# A minibinder for a xylose isomerase-like TIM barrel

The target is a bacterial xylose isomerase-like TIM barrel domain-containing protein.

Target sequence: MCVDEDPATAIGRLIPYAFHVHAKDFHVKTGTSPDPGKGWFNSRAGNYLRGSIIGHGEVPLLSCLSIMKKHEYDGVLSIEFEGLEDPSVGLRIGFSNLKRYLSLA

Starting binder: LKVFEDLKDGETIVADGVLIKPIVYNDRIKIVGVVALNDPDSEYSERIYPDGNRIVIEVYRDGELIVRATIPQ

Predicted complex (target, then binder):
């Protein structure tokens, strides 16, 4: 999932055909910002991204999940963590946040 | 290649620096964690797909399949 397209719009287009969706979150800095250095990557549009614990970043996760529930998605939602934090901590907090967001969506 | 069959809800496996943990949110959506634990220099990817009454999870490291797990549907 890329910050160059509204993730909720992308989910709405693809979800009827999906069996597997990746849940990711990112901290985002605009491409006009000073280069934040190591630990950050560039998006296709030139913004800076850093992997985030699910719930700590700028991805509109609640909107995306709401759209998935509207389409009665019954597949797999995998949690991926690409951030700088300890992966097991990132996964534990991410599971907690994702489950909570699914109940709110 | 490490192979794990029919993981139970909430069961955590760790193999070759990969953690896999299935969690069921409701009777429709299955939440699965797949995390590389200790190799920031390798490129990891996964494939998740249905196969009969199972969900198959395959994890690749630098293009090589290293872990295969299944979860009952």
């Amino acid at each position: 999932m890329c910050v160059d397209e509204d993730p909720a719009t992308a989910i709405g287009r693809l979800i009827p055909y999906a069996f597997h969706v990746h849940a990711k979150d990112f901290h985002v800095k605009t491409g006009t910002s000073p280069d934040p250095g190591k630990g950050w990557f560039n998006s296709r549009a030139g913004n800076y991204l850093r992997g985030s614990i699910i719930g700590h970043g700028e991805v509109p996760l609640l909107s995306c999940l709401s759209i998935m529930k509207k389409h009665e998605y019954d597949g797999v939602l995998s949690i991926e963590f690409e951030g700088l934090e300890d992966p097991s901590v990132g996964l534990r907090i991410g599971f907690s946040n994702l489950k909570r967001y699914l109940s709110l969506a | 290649l490490k192979v794990f069959e029919d993981l139970k809800d909430g069961e955590t496996i760790v193999a070759d620096g990969v953690l896999i943990k299935p969690i069921v949110y409701n009777d429709r959506i299955k939440i699965v964690g797949v995390v590389a634990l200790n190799d920031p220099d390798s490129e990891y990817s996964e494939r998740i797909y249905p196969d009969g009454n199972r969900i198959v999870i395959e994890v690749y490291r630098d293009g090589e399949l290293i872990v295969r797990a299944t979860i009952p549907q």

All structures here are predicted, and every binding outcome is computed from them rather than measured.

## The rim and the helix face

What does L37F/E46D do, given that binder L37 has no steady partner and E46 lies against target H20 and H22, near the like-charged E80? Predicted affinity is essentially unchanged, so the starting binder remains the parent sequence. F37 reaches target P87, while D46 keeps a hydrogen bond to H22 but loses the histidine packing and stays near E80. Gains and losses may cancel.

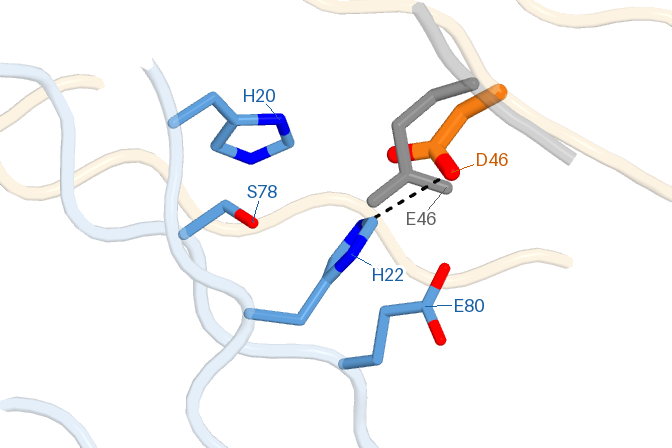
E46D near target H20, H22 and E80, with the old side chain gray, the new one orange and target residues blue. The close-ups each come from a single predicted structure, whose polar contacts are dashed; the discussion ignores those that don't recur across predictions.

Binder K21 rests on target F95, and P22 has no lasting contact. How does K21M/P22I fare? It is predicted to bind more tightly and becomes the parent sequence. M21 spreads across target L91, R92 and F95, while I22 only grazes F95, and binder V34 loses its backbone bond to target I79. Methionine probably suits this largely greasy helix face better than lysine, though the mutations are not separated.

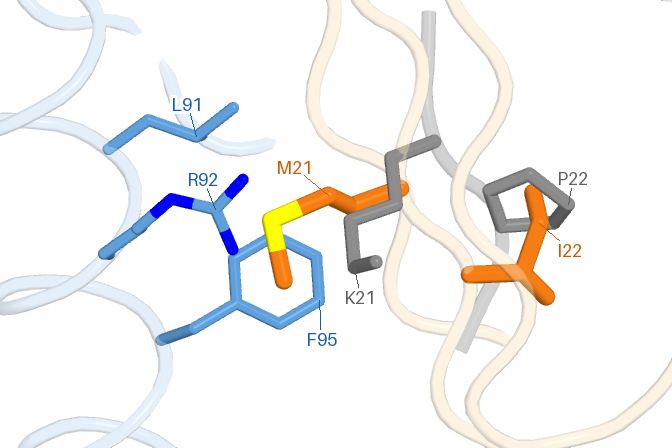
K21M/P22I beside target L91, R92 and F95.

What about M21Y/I31D, which replaces that methionine and the binder isoleucine lying against target I79, F95 and L102? The predicted loss is large. No reliable bound arrangement emerges. Burying aspartate among hydrophobic side chains is a likely cause, but the bulky tyrosine could contribute.

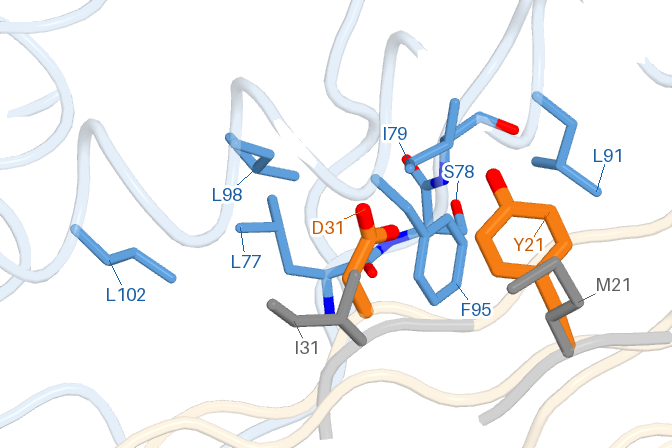
M21Y/I31D laid onto the parent's pose, with target I79, L91, F95 and L102.

Binder L19 touches target L91, and P50 touches target F19. Where does L19E/P50N leave us? Predicted affinity is lower. E19 forms a salt bridge with target R92, but neither N50 nor binder I55 holds on to F19. An exposed charge pair apparently cannot repay the lost nonpolar packing.

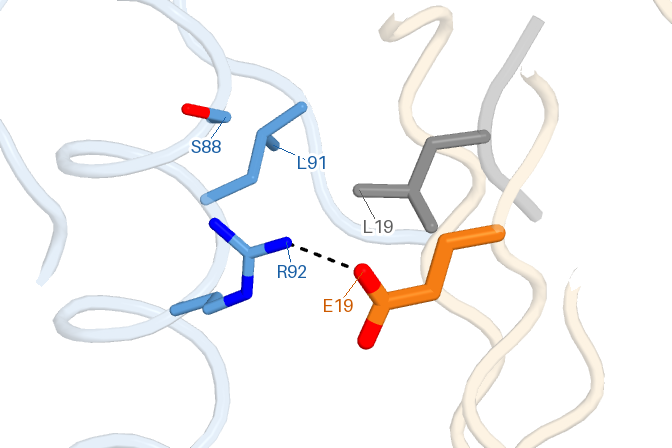
L19E near target S88, L91 and R92.

What happens with I23Y, where the binder's isoleucine sits on target F95? This mutation is predicted to stabilize the complex and joins the parent sequence. Y23 covers both F95 and K99, binder Y25 gains packing and a hydrogen bond with target K69, and binder I31 reaches target L77. The broad ring plausibly fits well against phenylalanine and the hydrocarbon stem of lysine.

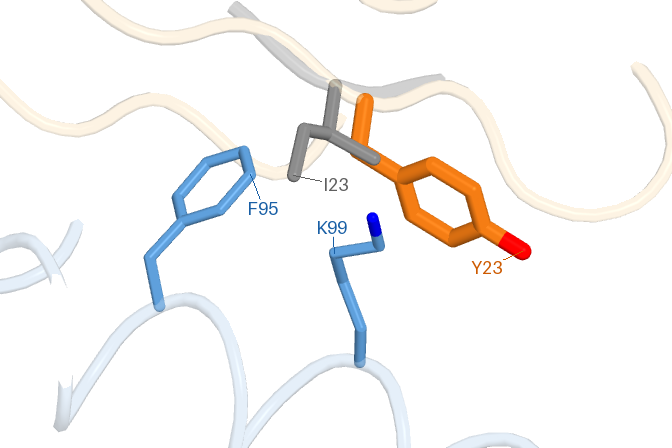
I23Y with target F95 and K99.

## The paired strand and its neighbours

Binder I29 nestles against target Y73, L77 and L102, while E46 sits near the negative target E80. What follows from I29M/E46K? Predicted affinity holds level, and the parent sequence stays. M29 keeps the same partners and K46 makes a salt bridge with E80, as binder R28 does with target E72, while binder I31 leaves target K99. Solvent exposure may limit the value of these charge pairs.

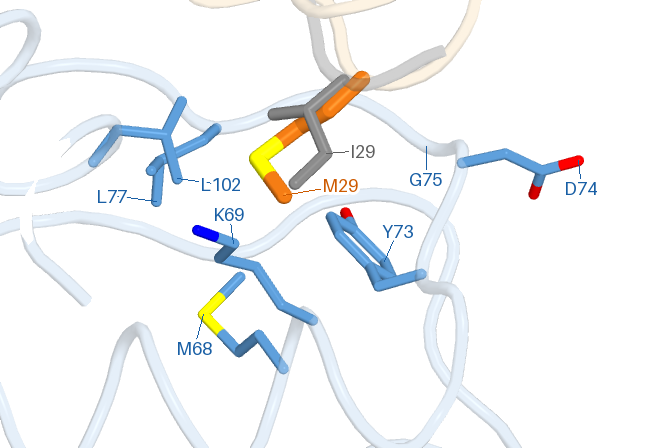
I29M among target Y73, L77 and L102.

Binder K30 pairs with target G75 and L77 through backbone hydrogen bonds. Does K30Q matter? The variant is predicted to bind more weakly. Q30 keeps that pairing, so the contacts do not explain the loss.

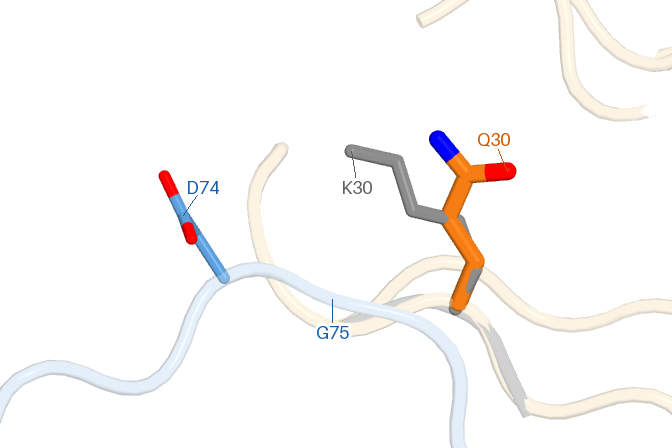
K30Q beside target D74 and G75.

And K30N/V34Y, which changes the same lysine and a binder valine that skims target L91? The result is a predicted loss. N30 preserves the backbone bonds, Y34 merely brushes target I79 and L91, and binder I29 slips off target L77. The ring seems to add little, but neither mutation can be singled out.

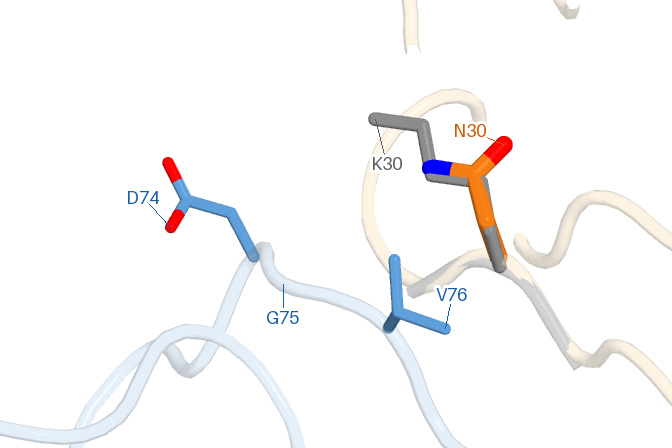
K30N near target D74, G75 and V76.

What comes of Y25F, when the binder's tyrosine hydrogen-bonds to target K69 and leans on K69 and L102? Predicted binding is about the same, and Y25 stays. F25 loses the hydrogen bond, keeps the packing and adds target S103. The ring therefore appears to matter more than its hydroxyl.

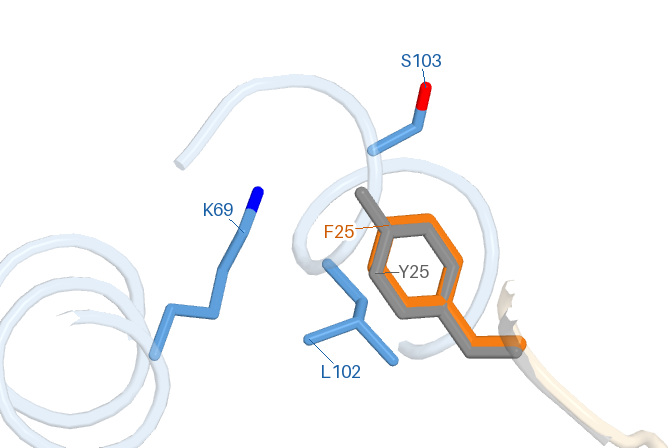
Y25F with target K69, L102 and S103.

Consider K30L/V32T, where both binder residues pair with the target's strand and V32 also touches target V76. Which way does it go? Predicted affinity barely moves, leaving the parent sequence in place. The backbone bonds survive, L30 takes over V76 and T32 meets target S78, while binder I29 and I31 shed some packing. A positive charge at position 30 thus seems dispensable, at least alongside T32.

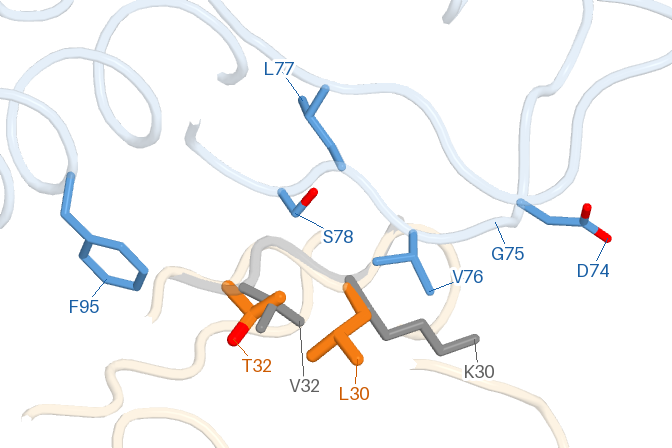
K30L/V32T along target G75, V76, L77 and S78.

Binder M21 covers target L91, R92 and F95, while R28 bonds to the backbone of target E72 and rests on D74. What is the effect of M21L/R28K? There is no clear predicted change, and neither mutation is kept. L21 covers the same patch, suggesting that another aliphatic side chain can serve. K28 retains only D74, but binder K30 gains a bond to that residue's backbone.

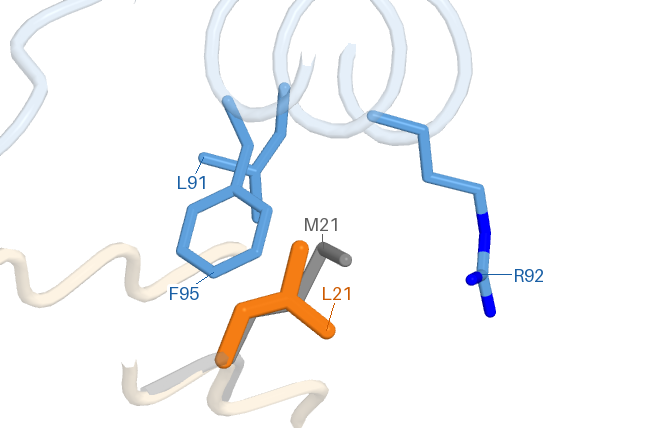
M21L against target L91, R92 and F95.

## Outer positions and the hydrophobic centre

What should we expect of D9P/N26D, at binder loop positions with no steady target partners? The variant is predicted to bind much like the parent sequence, which stays. The new residues also make no lasting contact, and small shifts elsewhere apparently add up to little.

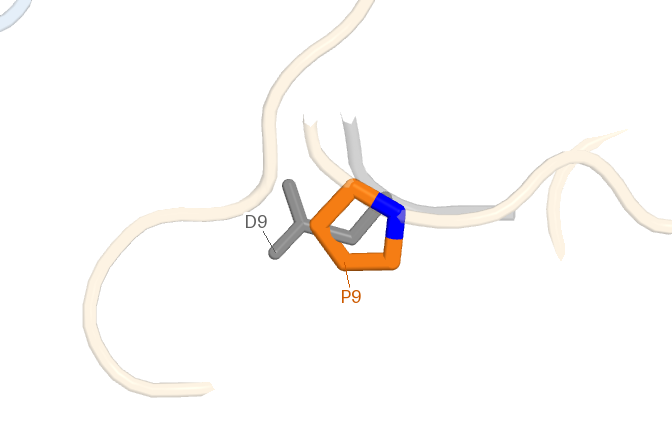
D9P, with no target residue close enough to draw.

Binder I29 contacts target Y73, L77 and L102, and V35 contacts target P87 and L91. How does I29Q/V35H turn out? It is predicted to destabilize the complex severely. The binder no longer settles into a dependable pose. Both mutations put polar groups against largely nonpolar surfaces, so either could be responsible.

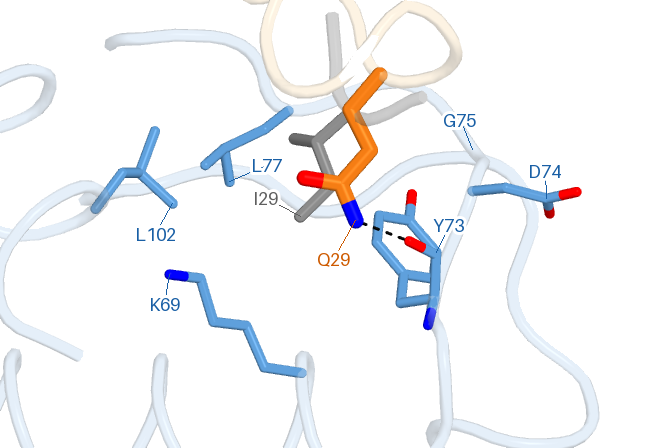
I29Q near target Y73, L77 and L102.

What about I22A/I31L, where binder I22 grazes target F95 and I31 sits among target L77, I79, F95, L98, K99 and L102? Predicted affinity is similar, so the parent sequence stands. A22 still skims F95, and L31 keeps every partner except L102. Leucine likely preserves enough of the hydrophobic fit.

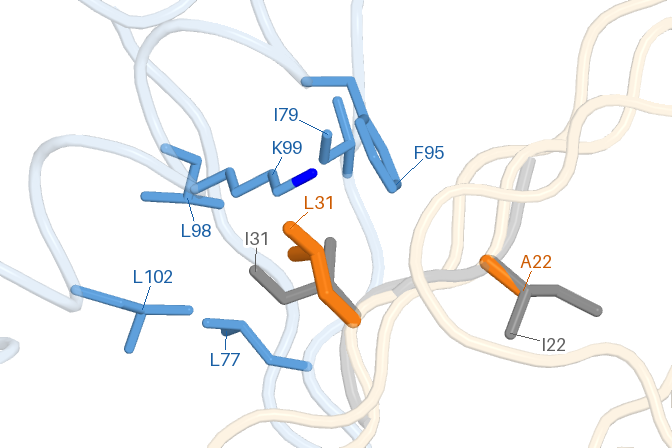
I22A/I31L with target L77, I79, F95, L98, K99 and L102.

Binder Y23 lies across target F95 and K99, and I48 across target H20 and V76. What does Y23L/I48A bring? This variant is predicted to bind more weakly. Both replacements keep their partners, and A48 adds a backbone hydrogen bond to H20, but binder Y25 and I31 lose packing on target K69 and L77, respectively. The smaller side chains probably bury less surface, though their shares are unknown.

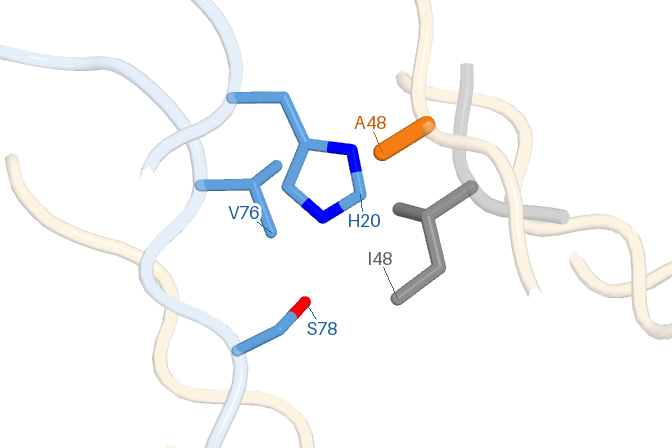
I48A beside target H20, V76 and S78.

How does I31E/G33W fare, replacing the binder's buried isoleucine and a glycine that lightly touches target I79, L91 and F95? Predicted affinity is far lower. No trustworthy complex is modelled. As with I31D, a buried negative charge is suspect, and tryptophan may also crowd the space that glycine leaves.

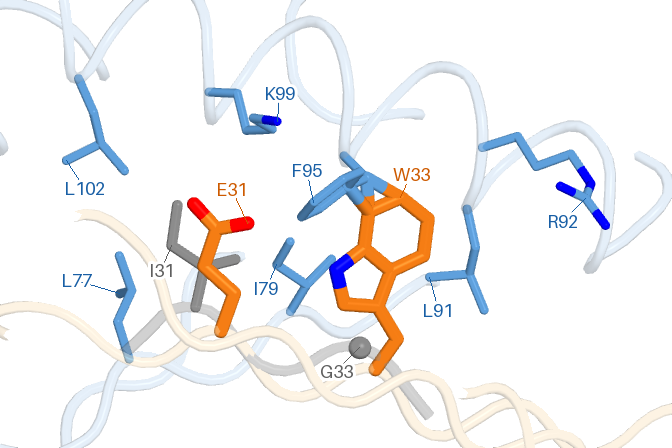
I31E/G33W among target I79, L91, F95 and L102.

What does I31L do alone, in that same pocket around target I79, F95 and L102? The prediction is effectively a tie, and I31 stays. Leucine again loses only L102, which supports the view that this pocket accepts either aliphatic shape.

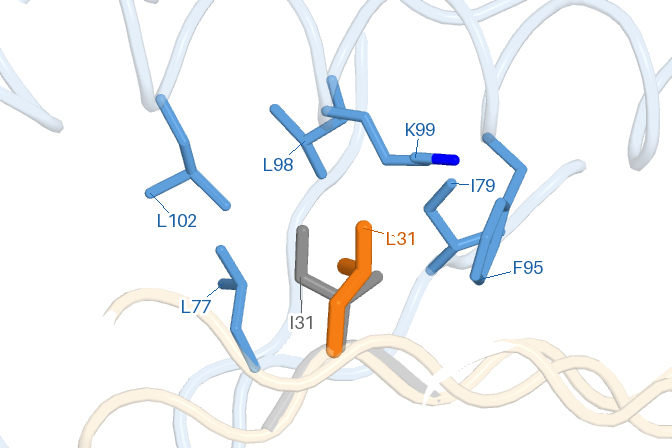
I31L with target L77, I79, F95, L98, K99 and L102.

Binder K2 and F4 have no steady contact with the target. What does K2P/F4E do? It gives a predicted gain and becomes the parent sequence. P2 and E4 also stay off the target, but binder R28 gains a salt bridge with target E72, and K30 bonds to the backbone of target D74. Each bond has appeared in variants with unchanged predicted affinity, so the contacts do not account for the gain.

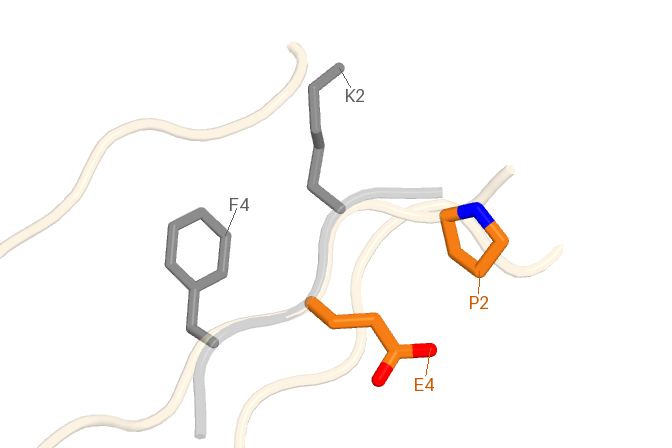
K2P/F4E with the old binder laid onto the new pose and no target residue close enough to draw.

## What the target wants

The best design carries K2P/F4E/K21M/P22I/I23Y and is predicted to bind far more tightly than the starting binder, with a confidently modelled interface.

Final binder: LPVEEDLKDGETIVADGVLIMIYVYNDRIKIVGVVALNDPDSEYSERIYPDGNRIVIEVYRDGELIVRATIPQ

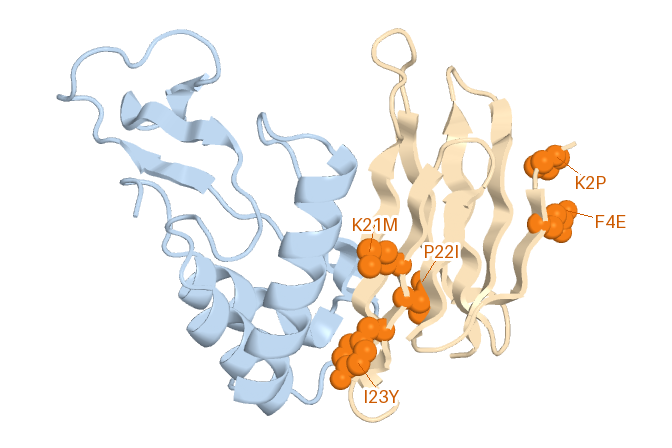
The final complex, with the target pale blue, the binder pale orange and the side chains changed from the start as orange spheres.

The predictions favor a binder strand whose positions 30 and 32 pair through their backbones with target G75, L77 and I79, flanked by hydrophobic side chains. Binder position 31 takes isoleucine or leucine against target I79, F95 and L98. Position 29 takes isoleucine or methionine against target Y73, L77 and L102, and binder V35 covers target P87 and L91.

Along the target's helices, the favored binder residues are leucine at 19, methionine or leucine at 21, tyrosine at 23 and an aromatic ring at 25. On the other flank, binder I48, P50 and I55 cover target F19, H20 and V76 and appear worth retaining.

The predictions disfavor glutamine at binder position 30 and, judging from paired mutations, charged or polar groups at 29, 31 and 35, bulk at 33, and exchanging nonpolar packing for an exposed salt bridge.